# Designing a minibinder against aspartyl-tRNA amidotransferase

The target is aspartyl-tRNA amidotransferase from the Patescibacteria group, possibly a single domain of it.

Target sequence: MDTRERMDKDFTGAVKARDAFAVSALRMLRAALKNAEIEKMSALVEDDVVDVISREIKKVRDSLESFESAGRTDLADKARQEIEIISRYQPTQLTDDEIRSVIKKVIADLSGNGTMNFGQVMSGVTKETKGHASGTRVSQLVKDELSSTAP

Starting binder: MSPKRRRIIEALDGMERIYRKAVAEGLSPEGYEEYENLFAEAYKLSRDEIDLPAELLRISDLFDDWLMAQ

Folding the sequences together gives this model.
Amino acid sequence: MDTRERMDKDFTGAVKARDAFAVSALRMLRAALKNAEIEKMSALVEDDVVDVISREIKKVRDSLESFESAGRTDLADKARQEIEIISRYQPTQLTDDEIRSVIKKVIADLSGNGTMNFGQVMSGVTKETKGHASGTRVSQLVKDELSSTAP
Amino acid sequence: MSPKRRRIIEALDGMERIYRKAVAEGLSPEGYEEYENLFAEAYKLSRDEIDLPAELLRISDLFDDWLMAQ
Repeated sequence: MDTRERMDKDFTGAVKARDAFAVSALRMLRAALKNAEIEKMSALVEDDVVDVISREIKKVRDSLESFESAGRTDLADKARQEIEIISRYQPTQLTDDEIRSVIKKVIADLSGNGTMNFGQVMSGVTKETKGHASGTRVSQLVKDELSSTAP
Repeated sequence: MSPKRRRIIEALDGMERIYRKAVAEGLSPEGYEEYENLFAEAYKLSRDEIDLPAELLRISDLFDDWLMAQ
């Protein structure tokens, strides 16, 4: 069962169970997928769905940080519950060791093309890890790897 | 009023109309699909608006509470 099919089944189940938080969070996530499909002008493949979920989680986390800074605990609590529900549809996340392996591969691939910088490594690693690793975690591990090999 | 803000308000008005019709007459598959389309449009457009996300959530919560009670 692909992620979107599982999500739609869970939405129907949440309505039947009268689970208000799950219904609300899944309605928003399903809306994001519908909008991505409209923008693509064709059916989403699993990689598209993973991208949408990752972007939605990031946006809710950014909103959570803003709500906390503004003292809006009512909105912050709601955002935390949304993240918890949406996170159920993320693919299995790569371990730090798996991310480091990707970083080393990308660095090796780029070393044959002249000057290598943080941006080039980040771009390659983000492409390879697509939805399986937090951008923040990848950024930190790339910085660590480039610092350990820098003069 | 910006054209983007007008579109958001129109989508919210449409959602509310479908909600009221559903309460009075029941919900058709066509009405449900139209509601989901309007929600998705308002959700997309309201991300950058300060006061409209709360109104979107208020209307969607009313609809979802009604739906769960059916």

All structures and binding effects described here are predicted by computation, and none is measured.

## The helices facing target Arg27 and Ala31

The first variant swaps binder alanine 40 to valine and tyrosine 43 to phenylalanine. Predicted engagement of the target wanes sharply, and no reliable pose emerges. In the starting binder's second helix, Ala40 nestles against target Ala31 and Lys34, while Tyr43 lies on target Met28 and Ala31 and hydrogen-bonds to Glu56. Valine may crowd a tight spot, and phenylalanine lacks the bonding hydroxyl. The starting design remains the current lead.

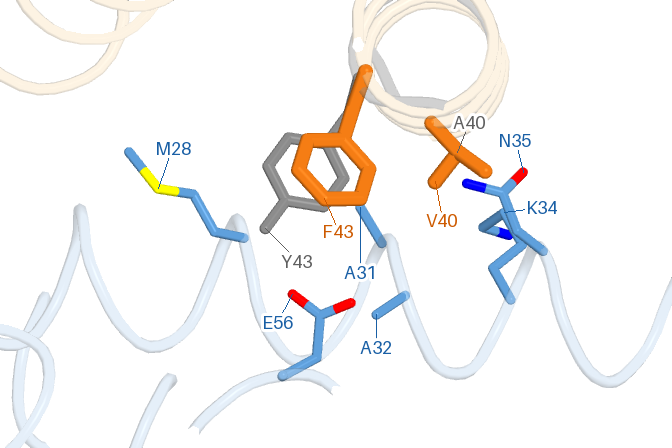
Binder alanine 40 to valine and tyrosine 43 to phenylalanine, overlaid on the earlier pose, with old side chains gray, new ones orange, and target residues including Ala31 and Glu56 blue. Only one of the repeated predictions is pictured each time, with dashes for its possible hydrogen bonds; the description keeps to bonds found in a majority of the models.

With glutamate 36 to tyrosine and aspartate 64 to threonine, the modelled complex holds far less tightly than the current lead. Binder Glu36 forms salt bridges with target Arg27 and Arg30, and binder Asp64 also pairs with Arg27. Removing both acids from this basic patch may explain why the variant cannot be placed with confidence.

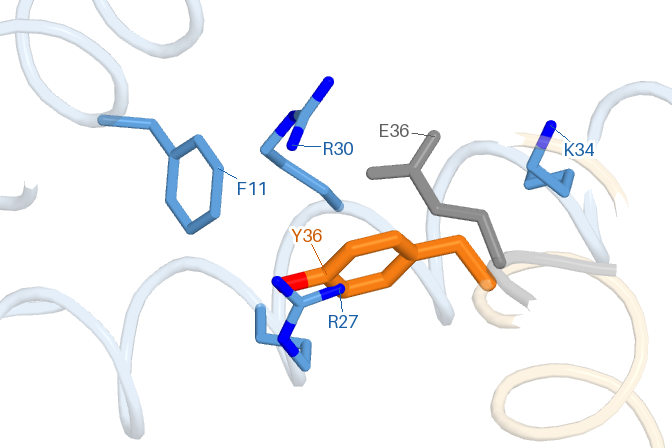
Binder glutamate 36 to tyrosine, overlaid on the earlier pose beside target Arg27 and Arg30.

Relative to the current lead, swapping aspartate 61 to serine and alanine 69 to valine greatly lowers predicted affinity. In the binder's third helix, Asp61 has no steady partner and Ala69 only grazes target Arg18, so the contacts do not explain the loss of a dependable pose.

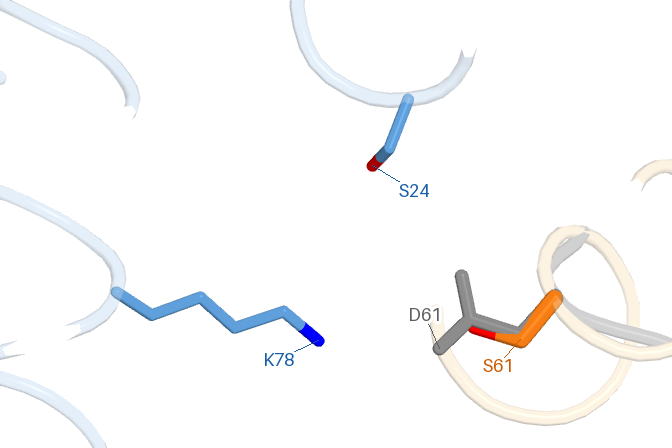
Binder aspartate 61 to serine, overlaid on the earlier pose near target Ser24 and Lys78.

## The loop and the adjoining second helix

With aspartate 13 to alanine and arginine 47 to glutamate, the binder is expected to bind far more avidly. Binder Arg47, in the loop, pairs with target Glu56 but also presses against the positive Lys59. Glu47 gives up the salt bridge and just brushes that lysine. Relief of charge repulsion may help, but so may the swap at binder position 13, although neither residue there keeps a target contact. This variant becomes the current lead.

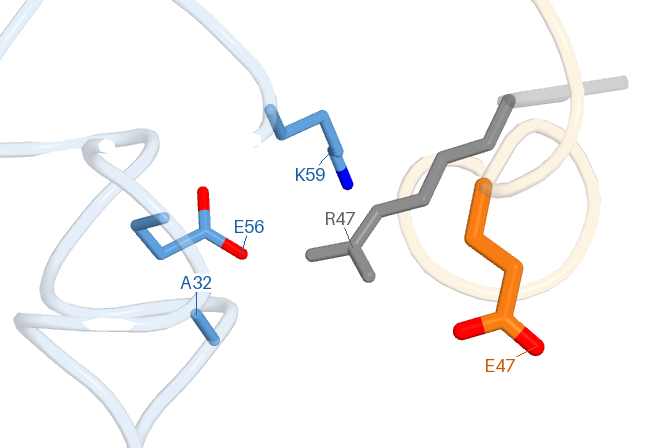
Binder arginine 47 to glutamate, with target Ala32, Glu56 and Lys59.

Swapping glutamate 36 to glutamine and tyrosine 43 to methionine makes computed engagement fall steeply, leaving the pose uncertain. Glutamine offers target Arg27 and Arg30 no negative charge, and methionine has neither a ring for target Met28 nor a hydroxyl for Glu56. Either loss could be responsible.

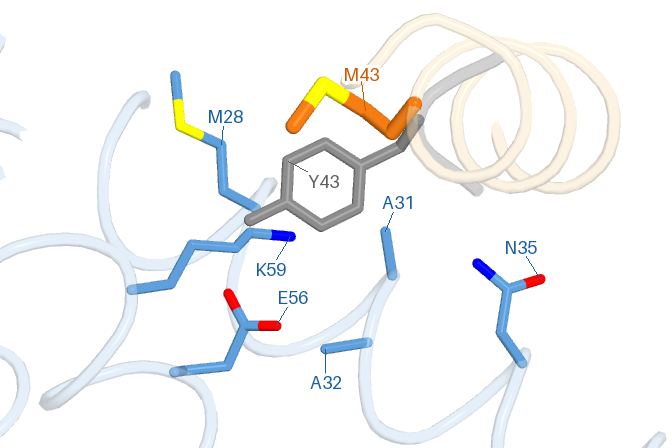
Binder tyrosine 43 to methionine, overlaid on the earlier pose near target Met28, Ala31 and Glu56.

The variant with tyrosine 43 to tryptophan and leucine 67 to isoleucine forms a much weaker predicted complex, with no settled geometry. Tryptophan may be too bulky for the tyrosine's place by target Met28 and Glu56. Binder Leu67 rests on target Val15, where isoleucine's earlier branch could spoil the fit.

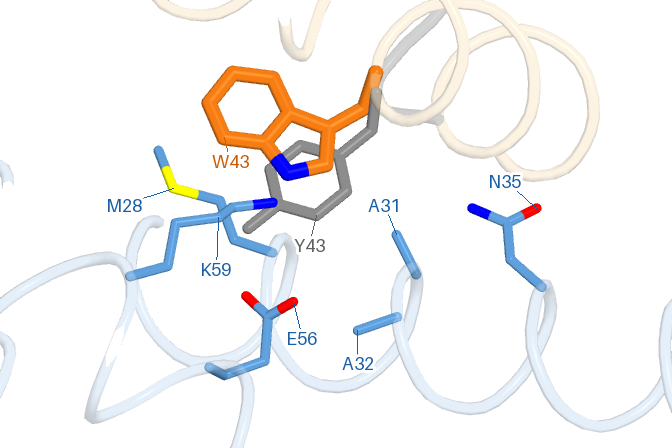
Binder tyrosine 43 to tryptophan, overlaid on the earlier pose near target Met28, Ala31 and Glu56.

Swapping lysine 44 to methionine and glutamate 47 to leucine drops modelled affinity far below the current lead's, and no trustworthy pose results. Binder Lys44 lies against target Asn35, and binder Glu47 skims target Lys59. Two hydrophobic replacements may suit this polar edge poorly.

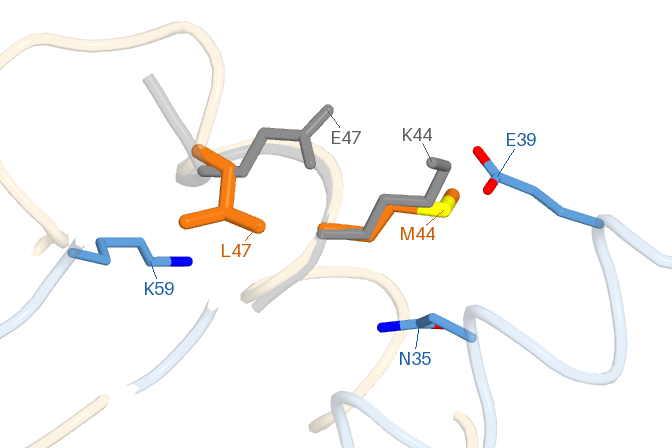
Binder lysine 44 to methionine and glutamate 47 to leucine, overlaid on the earlier pose by target Asn35, Glu39 and Lys59.

## Packing along the target helix from Arg27 to Asn35

With phenylalanine 39 to tyrosine and glutamate 41 to methionine, the binder is predicted to bind less avidly. The new ring still covers target Arg27, Met28 and Ala31, and position 41 still grazes target Asn35. Elsewhere, however, binder Tyr43, Ile50 and Leu52 lose their packing against target Ala31, Phe67 and Met28, respectively, suggesting a shift in how the binder sits.

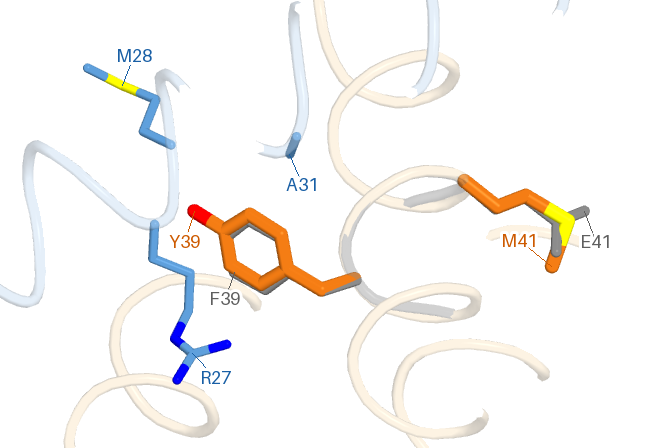
Binder phenylalanine 39 to tyrosine and glutamate 41 to methionine, with target Arg27, Met28 and Ala31.

On swapping aspartate 61 to threonine and phenylalanine 63 to threonine, predicted engagement weakens greatly and the pose becomes unreliable. Binder Asp61 has no lasting contact, but Phe63 leans on target Arg27. A small threonine probably cannot replace that ring, and two beta-branched residues may also unsettle the helix.

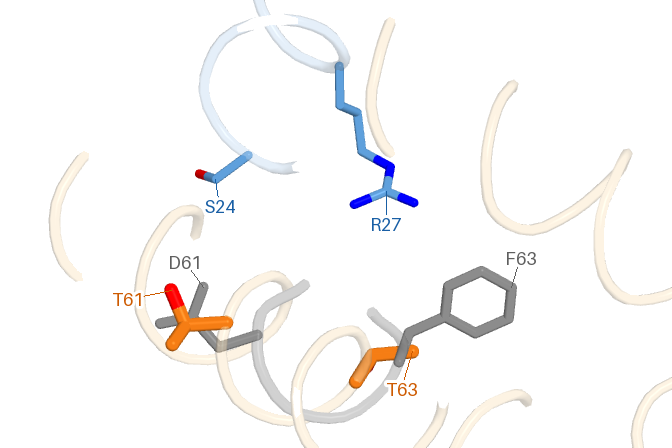
Binder aspartate 61 and phenylalanine 63, each to threonine, with target Ser24 and Arg27.

Combining alanine 40 to valine with leucine 67 to isoleucine gives a far looser computed complex with no convincing pose. The original side chains fit against target Ala31 and Lys34, and against Val15, respectively. Both swaps have fared badly in other pairings, hinting that branching near the backbone is unwelcome, though neither is tested alone.

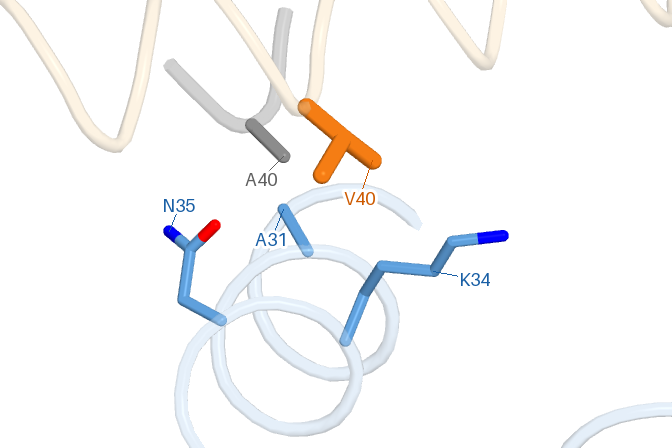
Binder alanine 40 to valine, with target Ala31, Lys34 and Asn35.

Against the current lead, lysine 44 to glutamate with leucine 52 to methionine sharply lowers expected affinity, leaving the binder's placement unresolved. The lysine lies on target Asn35 and the leucine on target Met28. Glutamate might be repelled by nearby target Glu39, while flexible methionine might pack less firmly.

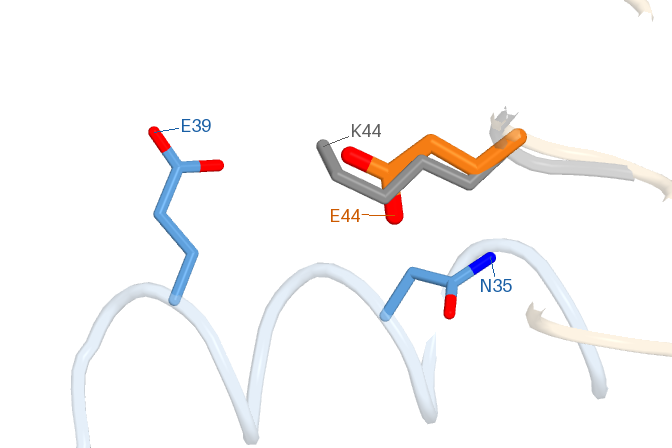
Binder lysine 44 to glutamate, with target Asn35 and Glu39.

With lysine 44 to serine and leucine 52 to phenylalanine, the modelled binder binds far less avidly. The short serine hardly reaches target Asn35, phenylalanine fails to keep leucine's contact with target Met28, and binder Ile50 leaves target Phe67. A new salt bridge from binder Glu47 to target Lys59 apparently cannot make up for the lost packing.

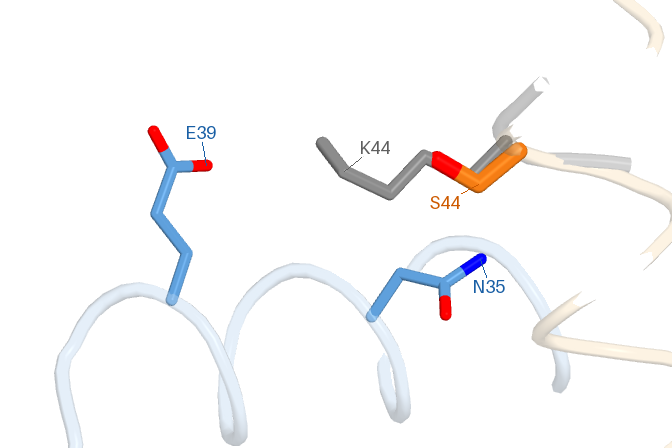
Binder lysine 44 to serine, with target Asn35 and Glu39.

## Around target Phe11, Arg27 and Arg30

Swapping lysine 21 to arginine and aspartate 64 to asparagine intensifies predicted engagement. Binder Asn64 stays against target Val23 and replaces the salt bridge to Arg27 with a hydrogen bond, while binder Leu67 gains packing against target Phe11. A neutral polar group thus seems sufficient at 64. Binder position 21 has no steady contact before or after, but could contribute indirectly. Both swaps pass into the current lead.

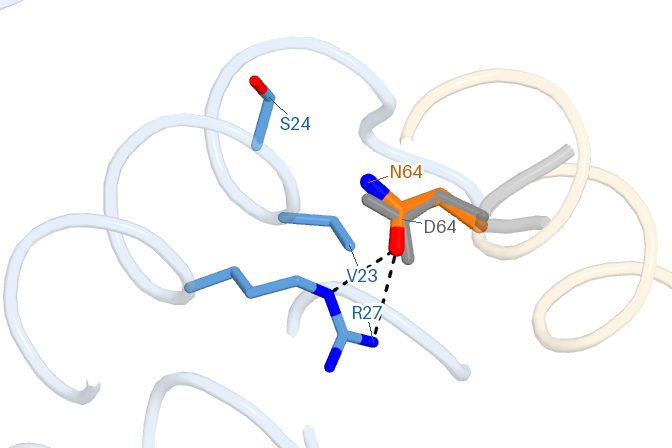
Binder aspartate 64 to asparagine, with target Val23, Ser24 and Arg27.

The complex carrying glutamate 36 to lysine and glutamate 41 to glutamine is computed to be much less tight, and lacks a credible pose. Binder Glu41 only brushes target Asn35, so the likelier cause is Lys36, which puts a positive charge where an acid pairs with target Arg27 and Arg30.

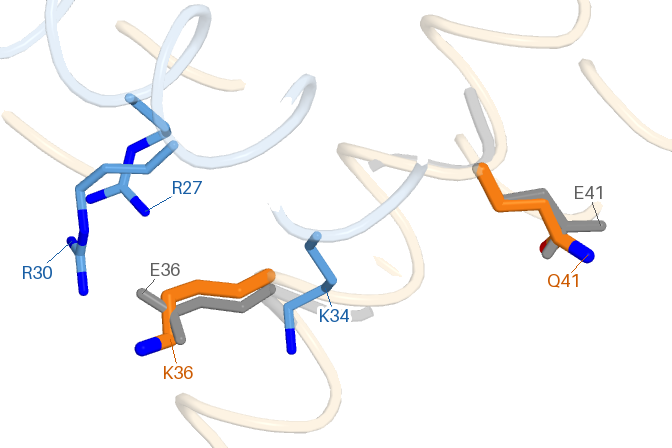
Binder glutamate 36 to lysine and glutamate 41 to glutamine, overlaid on the earlier pose near target Arg27, Arg30 and Lys34.

Tyrosine 32 to phenylalanine with aspartate 61 to asparagine keeps predicted affinity near baseline. Neither original residue has a steady partner. The phenylalanine lightly touches target Phe11, Arg27 and Arg30, the asparagine grazes target Ser24, and binder Glu33 gains a salt bridge to target Lys34. These additions bring no clear benefit, and the current lead stands.

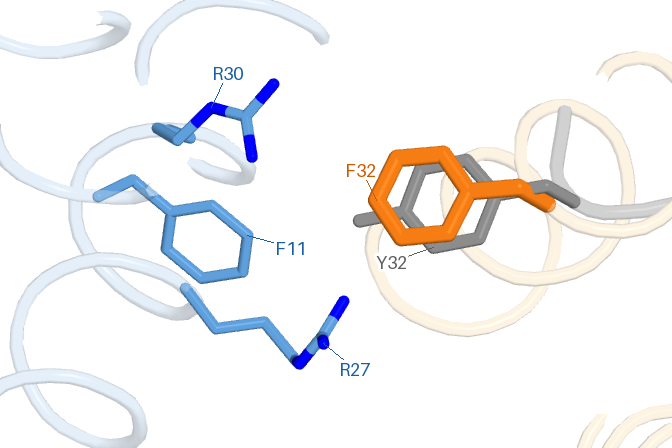
Binder tyrosine 32 to phenylalanine, with target Phe11, Arg27 and Arg30.

With tyrosine 43 to lysine and phenylalanine 63 to tyrosine, the binder is expected to bind much less avidly, and its pose is undetermined. Lysine could in principle pair with target Glu56, but offers no ring to Met28 and Ala31. The added hydroxyl at binder position 63 may also disturb packing against target Arg27.

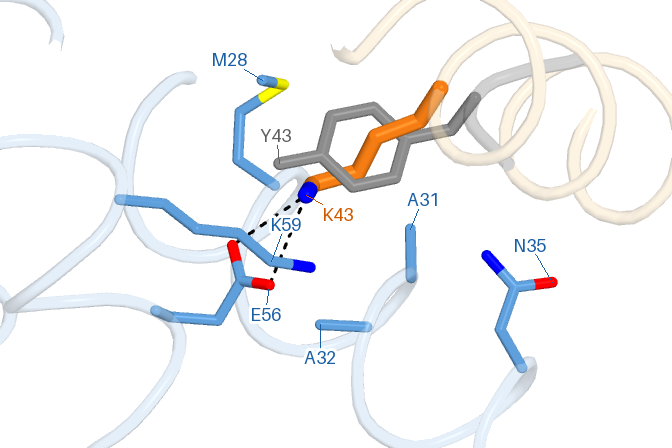
Binder tyrosine 43 to lysine, with target Met28, Ala31 and Glu56.

## The flanks at target Phe67 and Asn35

Swapping glutamate 47 back to arginine and proline 53 to tyrosine strengthens modelled engagement. Where glutamate only skims target Lys59, arginine lies against it and restores the salt bridge to Glu56. Unlike the proline, binder Tyr53 reaches target Phe67, placing ring against ring. Binder Asp61 gains a salt bridge to target Lys78, while binder Tyr43 loses its packing on target Ala31. Since Arg47 was removed in an earlier improvement, the tyrosine may drive this one, but it is not isolated. This variant becomes the current lead.

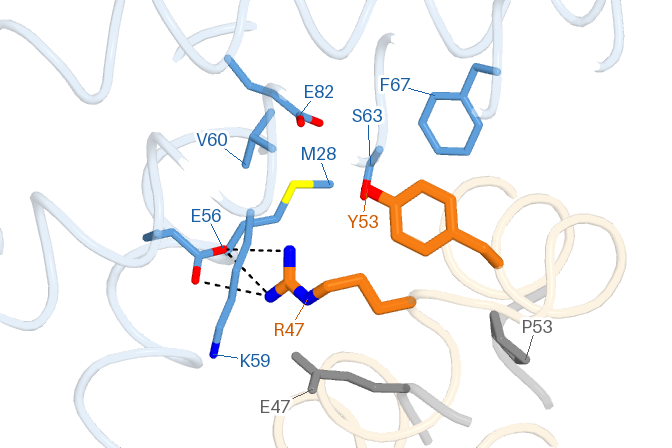
Binder glutamate 47 to arginine and proline 53 to tyrosine, with target Glu56, Lys59 and Phe67.

With tyrosine 32 to phenylalanine and isoleucine 50 to proline, the predicted complex is about as tight as the current lead. Binder Tyr32 by now hydrogen-bonds to target Arg27, whereas phenylalanine only grazes that area. Proline trades packing on target Phe67 for glancing contact with Arg72 and Leu75. New packing of binder Tyr53 against target Leu75 may compensate. Neither swap is kept.

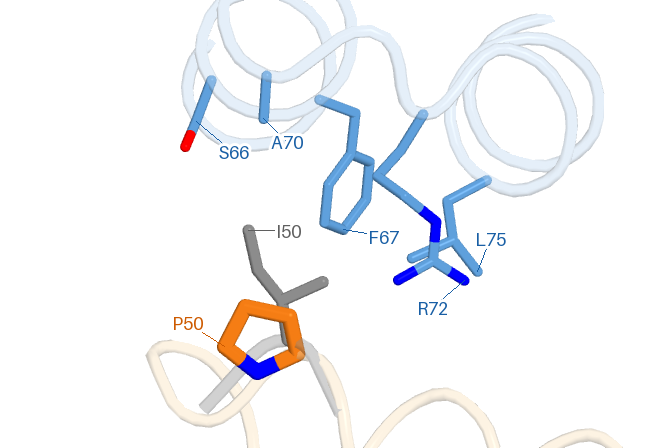
Binder isoleucine 50 to proline, with target Phe67, Arg72 and Leu75.

Glutamate 33 to lysine with lysine 44 to isoleucine leaves computed affinity roughly at baseline. Binder position 33 has no steady contact either way. Isoleucine rests on target Asn35 as lysine does, suggesting that charge is dispensable here, although binder Ala40 loses its backbone hydrogen bond to that asparagine. The current lead is unchanged.

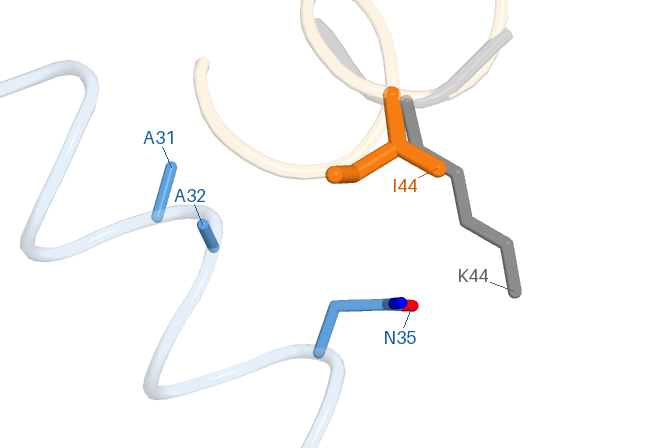
Binder lysine 44 to isoleucine, with target Ala31, Ala32 and Asn35.

## The whole interface

The best design carries aspartate 13 to alanine, lysine 21 to arginine, proline 53 to tyrosine and aspartate 64 to asparagine, with position 47 back at arginine. It is predicted to bind far better than the start, through a confidently modelled interface.

Final binder: MSPKRRRIIEALAGMERIYRRAVAEGLSPEGYEEYENLFAEAYKLSRDEIDLYAELLRISDLFNDWLMAQ

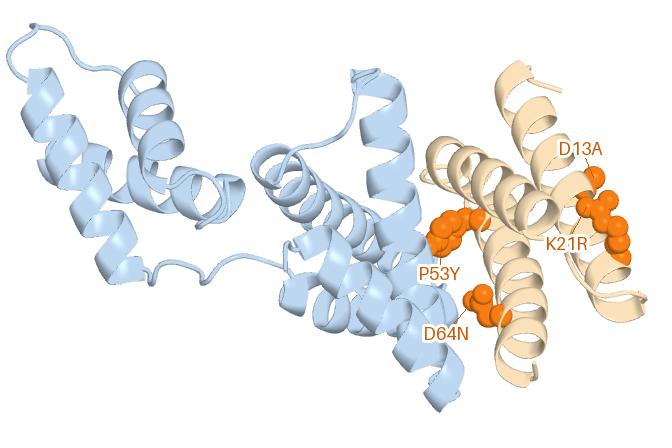
The final complex, with the target pale blue, the binder pale orange and side chains that differ from the start as orange spheres.

Because swaps come in pairs, the preferences of single positions are inferences. On the binder's second helix, the predictions favor an acid at 36 for target Arg30, phenylalanine at 39 over target Arg27, Met28 and Ala31, a small alanine at 40, and tyrosine at 43 to cover target Met28 and hydrogen-bond to Glu56. Position 44 accepts lysine or isoleucine against target Asn35, and both arginine and glutamate appear at 47 in improved designs.

On the third helix, they favor an aromatic residue at 53 for target Phe67, phenylalanine at 63 and a hydrogen-bonding asparagine at 64 for target Arg27, and retaining leucine at 52. Binder Leu67 and the unvaried Met68 cover the hydrophobic patch of target Phe11, Val15, Ala20 and Val23.

The predictions disfavor variants that remove or reverse the charge at binder position 36, replace Tyr43, alter the rings at 39 or 63, or put beta-branched side chains at 40 or 67.